A tyrosine at the end of a helix marks the site considered here, on the Rho-binding antiterminator of Gammaproteobacteria. Beside it lie a leucine and an isoleucine, and the site continues across strands that mix threonines with hydrophobic and charged side chains. The binder was a nanobody of 122 residues. All structures and effects on binding described here were computed, and none was measured.

Target sequence: MSNILRCDLHDYLEIACLYQYQTTLVLSSGEQYSGVPKTTITKNRDGVKYEVLVVDCEGGQVKEIELLRLKSMHVETPHAKFTDVSFI

Starting nanobody sequence: QVQLVESGGGLVQAGGSLRLSCAASGRTSSINAMGWFRQAPGKERDIVAAINGSSGRTYYADSVKGRFTISRDNAKNTVYLQMNSLKPEDTAVYYCNAWQYSGSTSRGEESWGQGTQVTVSS

Residues are numbered sequentially along each chain, without an antibody numbering scheme. In the starting model, the nanobody's framework residues F37 and I47 lay against target L18 and Y19, while its D46 hydrogen-bonded to Y19 and paired with target K81. CDR1 reached target T39, CDR2 spanned the helix and the neighboring strands, and CDR3 extended toward target D56 and E64. Each trial made substitutions in the reference, meaning the best design up to that point, which at first was the starting nanobody.

Trial 1 modeled S104Y in CDR3, which appeared to leave binding unaffected. The serine had rested against target E64, whereas the tyrosine only grazed V62 and E64. The larger side chain evidently found little extra surface to cover, and the reference was kept.

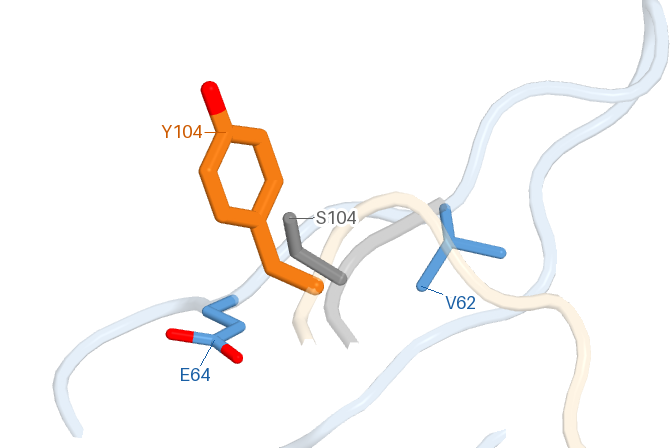
S104Y beside target V62 and E64, with the old side chain in gray, the new one in orange and target residues in blue. The close-ups each come from a single predicted structure, whose polar contacts are dashed; the discussion ignores those that don't recur across predictions.

In trial 2, N52T in CDR2 was predicted to lose to the reference on binding. The asparagine had formed hydrogen bonds with both the side chain and the backbone of target T40, and the variant could not be placed on the target with confidence. Threonine is also polar, but its hydroxyl sits closer to the main chain and probably cannot do the work of an amide that both donates and accepts hydrogen bonds. N52 stayed.

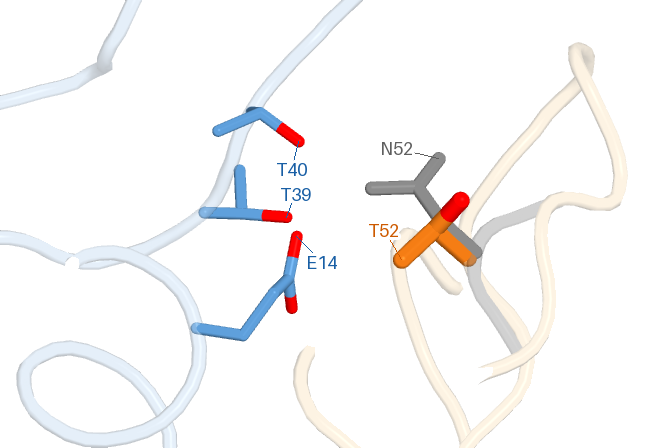
N52T laid onto the reference pose, near target E14, T39 and T40.

Trial 3 introduced S54K, also in CDR2, and the variant was computed to bind worse. The serine had fitted against target I41 and hydrogen-bonded to the backbone of T42. No reliable pose emerged with lysine. A residue so close to the target's main chain may have no room for a long, charged side chain, and the serine was retained.

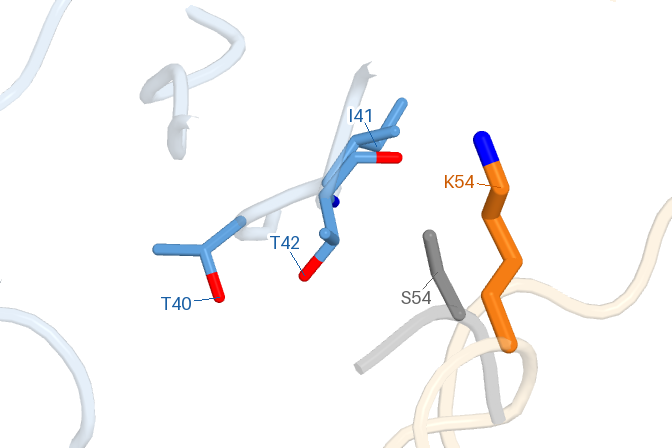
S54K superimposed on the reference pose, beside target T40, I41 and T42.

With S54R+R57E in trial 4, the reference was expected to remain the better binder. Nanobody R57 had lain against target H10, hydrogen-bonded to it and formed a salt bridge with E51. The variant's placement was uncertain. Glutamate at 57 would face a like charge, while arginine at 54 would bring bulk much as lysine had. Either could account for the loss, and neither was kept.

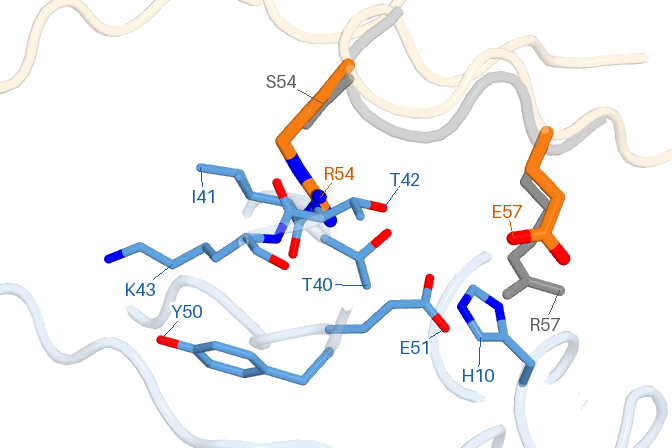
S54R+R57E laid onto the reference pose, with target H10, I41, T42 and E51 among the residues drawn.

In trial 5, S104F was predicted to be neutral for binding. The serine's contact with target E64 disappeared, and the phenylalanine made no lasting contact of its own. That contact therefore seemed to be worth little, and a hydrophobic ring that covered nothing offered no gain. The reference stood.

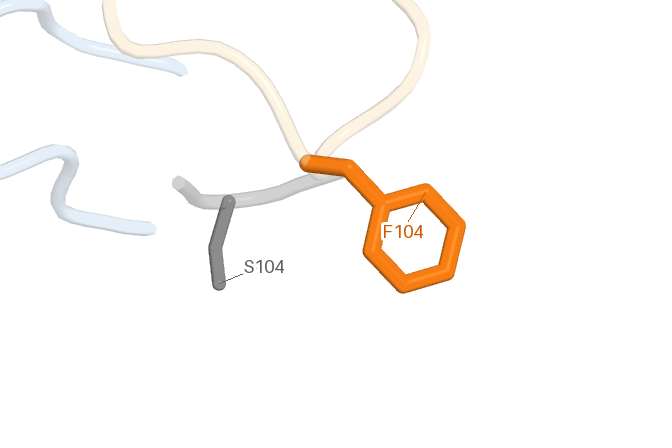
S104F with the old binder laid onto the new pose, where no target residue is close enough to be drawn.

Trial 6 modeled S104R+R107D, both in CDR3, and binding appeared essentially unchanged. Arginine at 104 did not engage the target, although acidic E64 had been the serine's neighbor. Aspartate at 107 gave up the salt bridge to target D56 and only brushed K38 and D56, and nanobody W99 lost its contact with target T39. The tie suggested that this salt bridge was dispensable, perhaps because exposed ion pairs compete with water. The pair was not adopted.

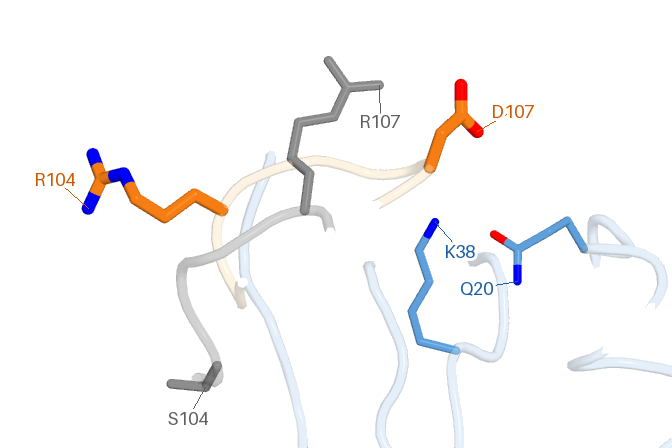
S104R+R107D with the old binder laid onto the new pose, showing target Q20 and K38.

In trial 7, R57S+R107E was judged likely to lose on predicted binding. Both arginines had formed salt bridges, R57 with target E51 and R107 with D56, and without them no dependable pose was found. Because an acid at 107 had been tolerated in trial 6, the likelier cause was the short serine at 57, which could hardly reach both H10 and E51. The two substitutions were not separated, however, and both arginines remained.

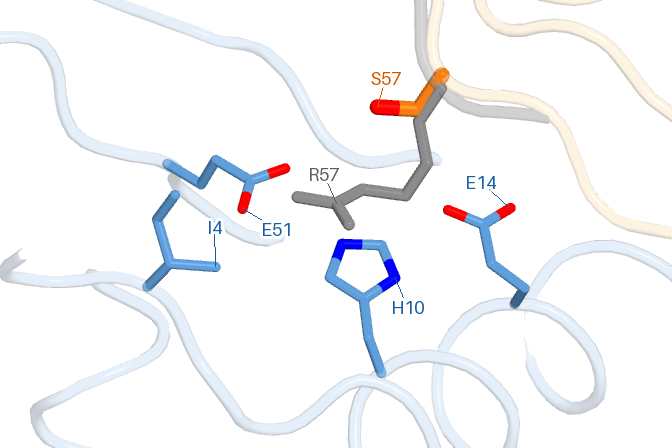
R57S superimposed on the reference pose, near target H10, E14 and E51.

Trial 8 combined S55P+Y59F in CDR2, and the variant was computed to bind less well than the reference. S55 had only skimmed target T42 and E51, while Y59 had lain against D11 and I15 on the helix. The new complex was too uncertain for its contacts to be read. Proline restricts the backbone and might have distorted the turn carrying S54, and phenylalanine lacks a hydroxyl that may suit the surroundings of D11. Both were set aside.

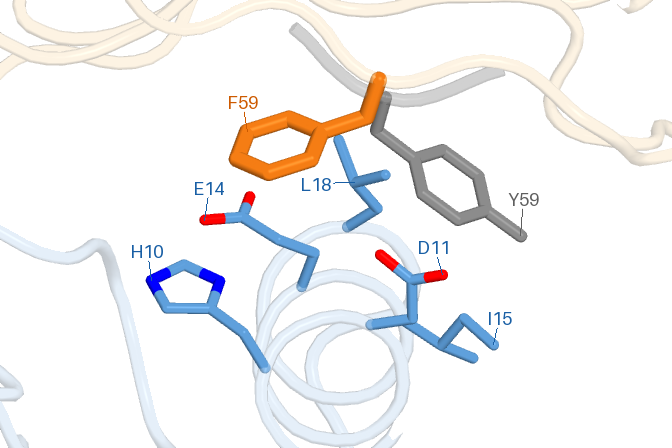
Y59F laid onto the reference pose, facing target H10, D11, E14, I15 and L18.

With G108V in trial 9, the reference was expected to be matched as a binder. This CDR3 glycine had made no consistent contact, and the valine settled against target K38, whose hydrocarbon stem can support a nonpolar group. Nanobody W99 meanwhile lost its contact with target T39. The gain and loss may have cancelled, and the glycine was kept.

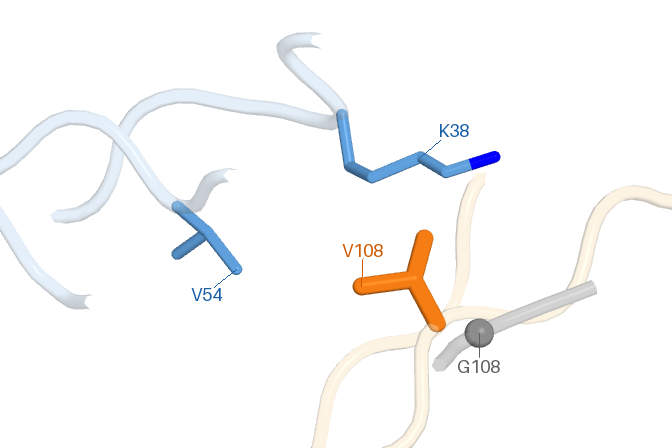
G108V near target K38 and V54.

In trial 10, N32D+S104Y was predicted to hinder binding. N32, in CDR1, had hydrogen-bonded to target T39, and the variant lacked a trustworthy pose. Since S104Y alone had been neutral, N32D was the probable cause. Aspartate has nearly the shape of asparagine, but it cannot donate a side-chain hydrogen bond, and its charge is costly to bury. The reference did not change.

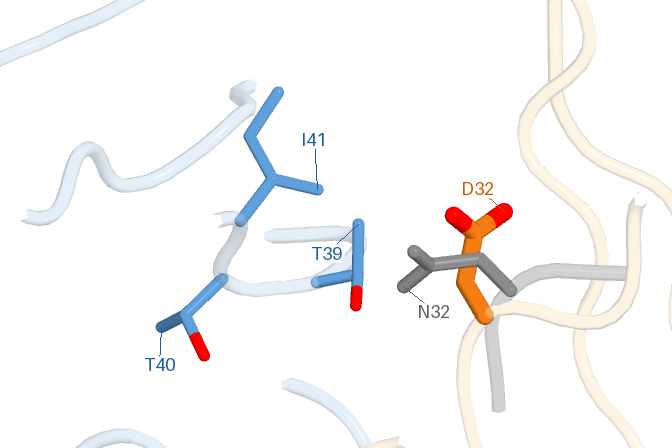
N32D beside target T39, T40 and I41.

Trial 11 modeled S54T, which appeared to impair binding. Threonine retains the kind of hydroxyl that serine offered near target I41 and the backbone of T42, yet the variant could not be positioned reliably. Together with the lysine and arginine results, this suggested a tight space in which even an added methyl group is unwelcome. S54 again stayed.

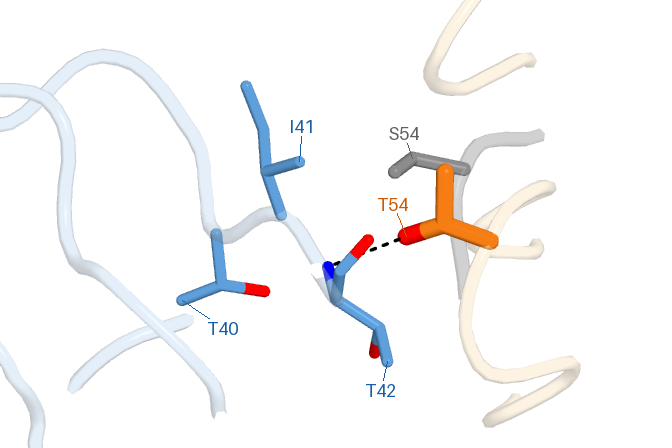
S54T next to target T40, I41 and T42.

In trial 12, S55T+E110N was predicted to win on binding. Where S55 had made only glancing contact, the threonine fitted against target T40, I41 and E51, and the backbone of nanobody S54 gained a hydrogen bond to target T42. In CDR3, E110 had grazed target L18 and Q20, and the asparagine grazed Q20 alone. The contacts pointed to threonine filling spare room without proline's backbone constraint, but removing a negative charge near an acid-rich site may also have helped. The pair was carried forward in a new reference.

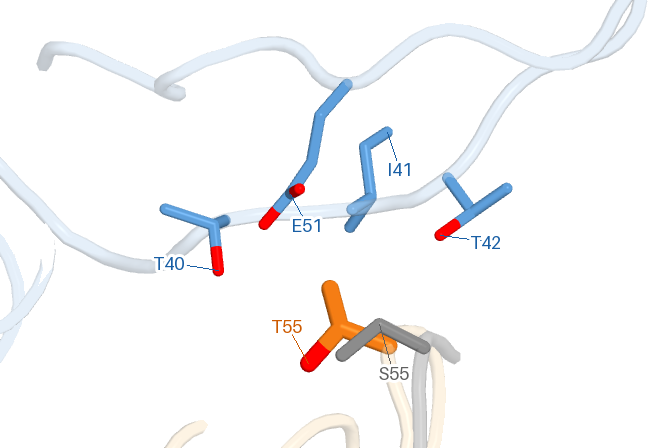
S55T among target T40, I41, T42 and E51.

Trial 13 introduced R57M+N110Y, and the variant was computed to bind far worse than this reference. No credible pose remained. Methionine keeps much of arginine's length, but has neither the charge to pair with target E51 nor a donor for H10. Tyrosine at 110 could also have crowded the space near target Q20. Neither was retained, and although the cause was not isolated, this was another loss involving R57.

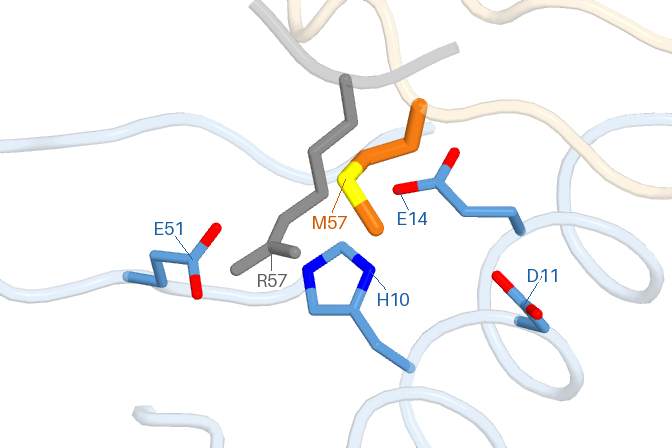
R57M superimposed on the reference pose, near target H10, D11, E14 and E51.

With A33T in trial 14, the reference was expected to be outperformed. This CDR1 alanine had scarcely reached target T39, whereas the threonine formed a hydrogen bond with it. Elsewhere, nanobody N32 stopped packing against T39, and R107 lost its salt bridge to target D56. The new hydrogen bond plausibly outweighed these losses, consistent with the earlier tolerance at 107. A33T joined the reference.

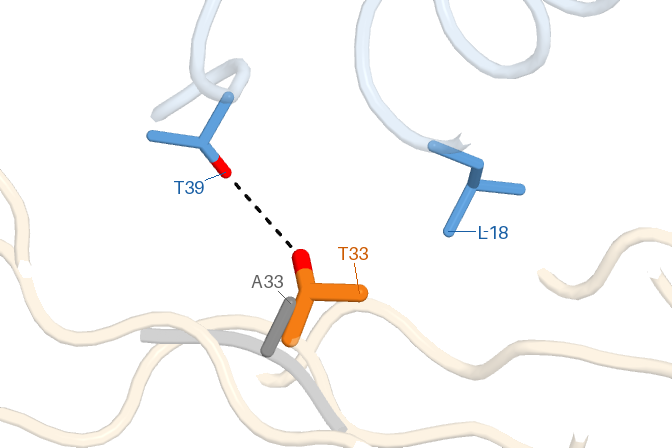
A33T near target L18 and T39.

In trial 15, W99V+S104L in CDR3 was predicted to help binding. Valine preserved the contact with target K38 that the much larger tryptophan had made. The serine at 104 by now only brushed target V62 and E64, but leucine lay along V62, K63 and E64. Nanobody N32 regained its packing against target T39, and R107 rested on D56 with the salt bridge restored. Leucine may fit this strand better than the rings or arginine did, or the smaller residue at 99 may have let the loop settle. The two could not be credited separately, and both entered the reference.

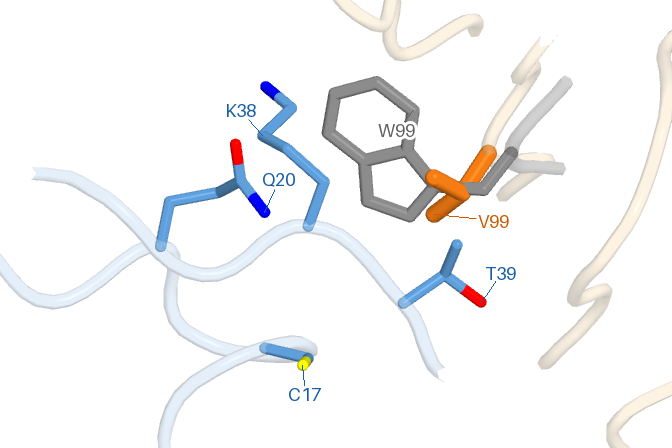
W99V with target C17, Q20, K38 and T39.

Trial 16 modeled Y101R in CDR3, which appeared to weaken binding. The tyrosine had covered target I41, V54 and E64 and hydrogen-bonded to E64. Arginine kept only the contact with I41 and formed no salt bridge with E64, while nanobody L104 lost its contacts with target V62, K63 and E64. The ring probably both covered a hydrophobic patch and held the loop in place, so Y101 was retained.

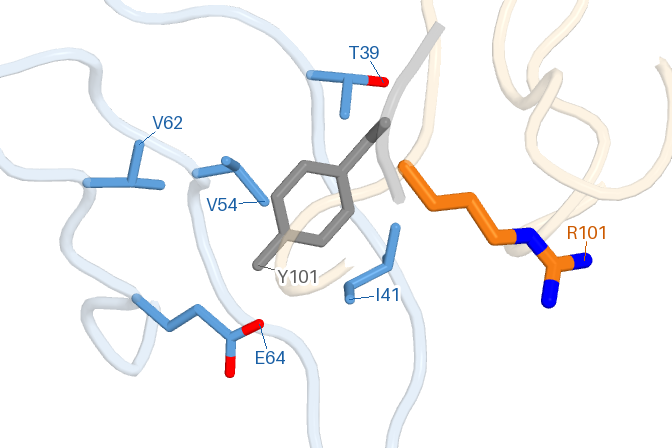
Y101R near target T39, I41, V54, V62 and E64.

The best design overall was the reference from trial 15, carrying A33T+S55T+W99V+S104L+E110N. It was predicted to bind far better than the starting nanobody, although confidence in its modeled interface was only moderate.

Final nanobody sequence: QVQLVESGGGLVQAGGSLRLSCAASGRTSSINTMGWFRQAPGKERDIVAAINGSTGRTYYADSVKGRFTISRDNAKNTVYLQMNSLKPEDTAVYYCNAVQYSGLTSRGENSWGQGTQVTVSS

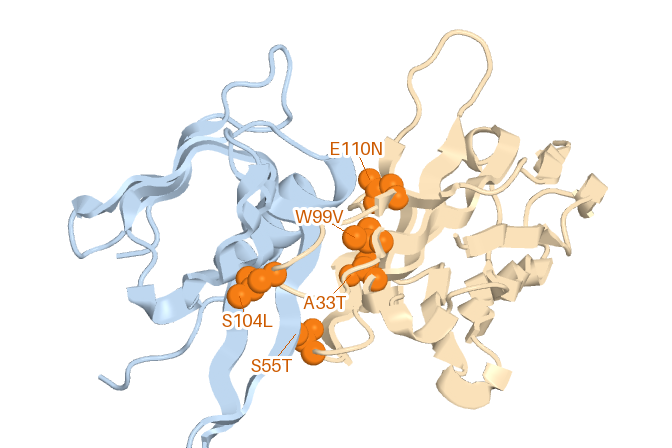
The final complex, with the target in pale blue, the nanobody in pale orange and the side chains that differ from the start as orange spheres.

For this target, the predictions favor compact, uncharged polar side chains along the strand from T39 to T42. On the nanobody these are asparagine at 32 and 52, threonine at 33 and serine at 54, with threonine at 55 supported as part of a pair. They also favor arginine at 57, facing target H10 and E51, and tyrosine at 101, covering target I41 and V54 with its hydroxyl at E64. Valine at 99 and leucine at 104 were favored together, against target K38 and V62 to E64, and asparagine at 110, which accompanied S55T, hydrogen-bonded to target Q20 in the final model. Nanobody F37, D46, I47 and A50 met the target's L18 and Y19 patch, but were never varied.

The predictions argue against enlarging 54, shortening 52 or exchanging the ring at 101 for arginine. Paired substitutions also caution against an acid at 32, the removal of R57 and the combination S55P+Y59F. Aromatic rings at 104 and valine at 108 brought no predicted gain, and the salt bridge from 107 to target D56 appeared to matter less than the close polar fit of CDR1 and CDR2.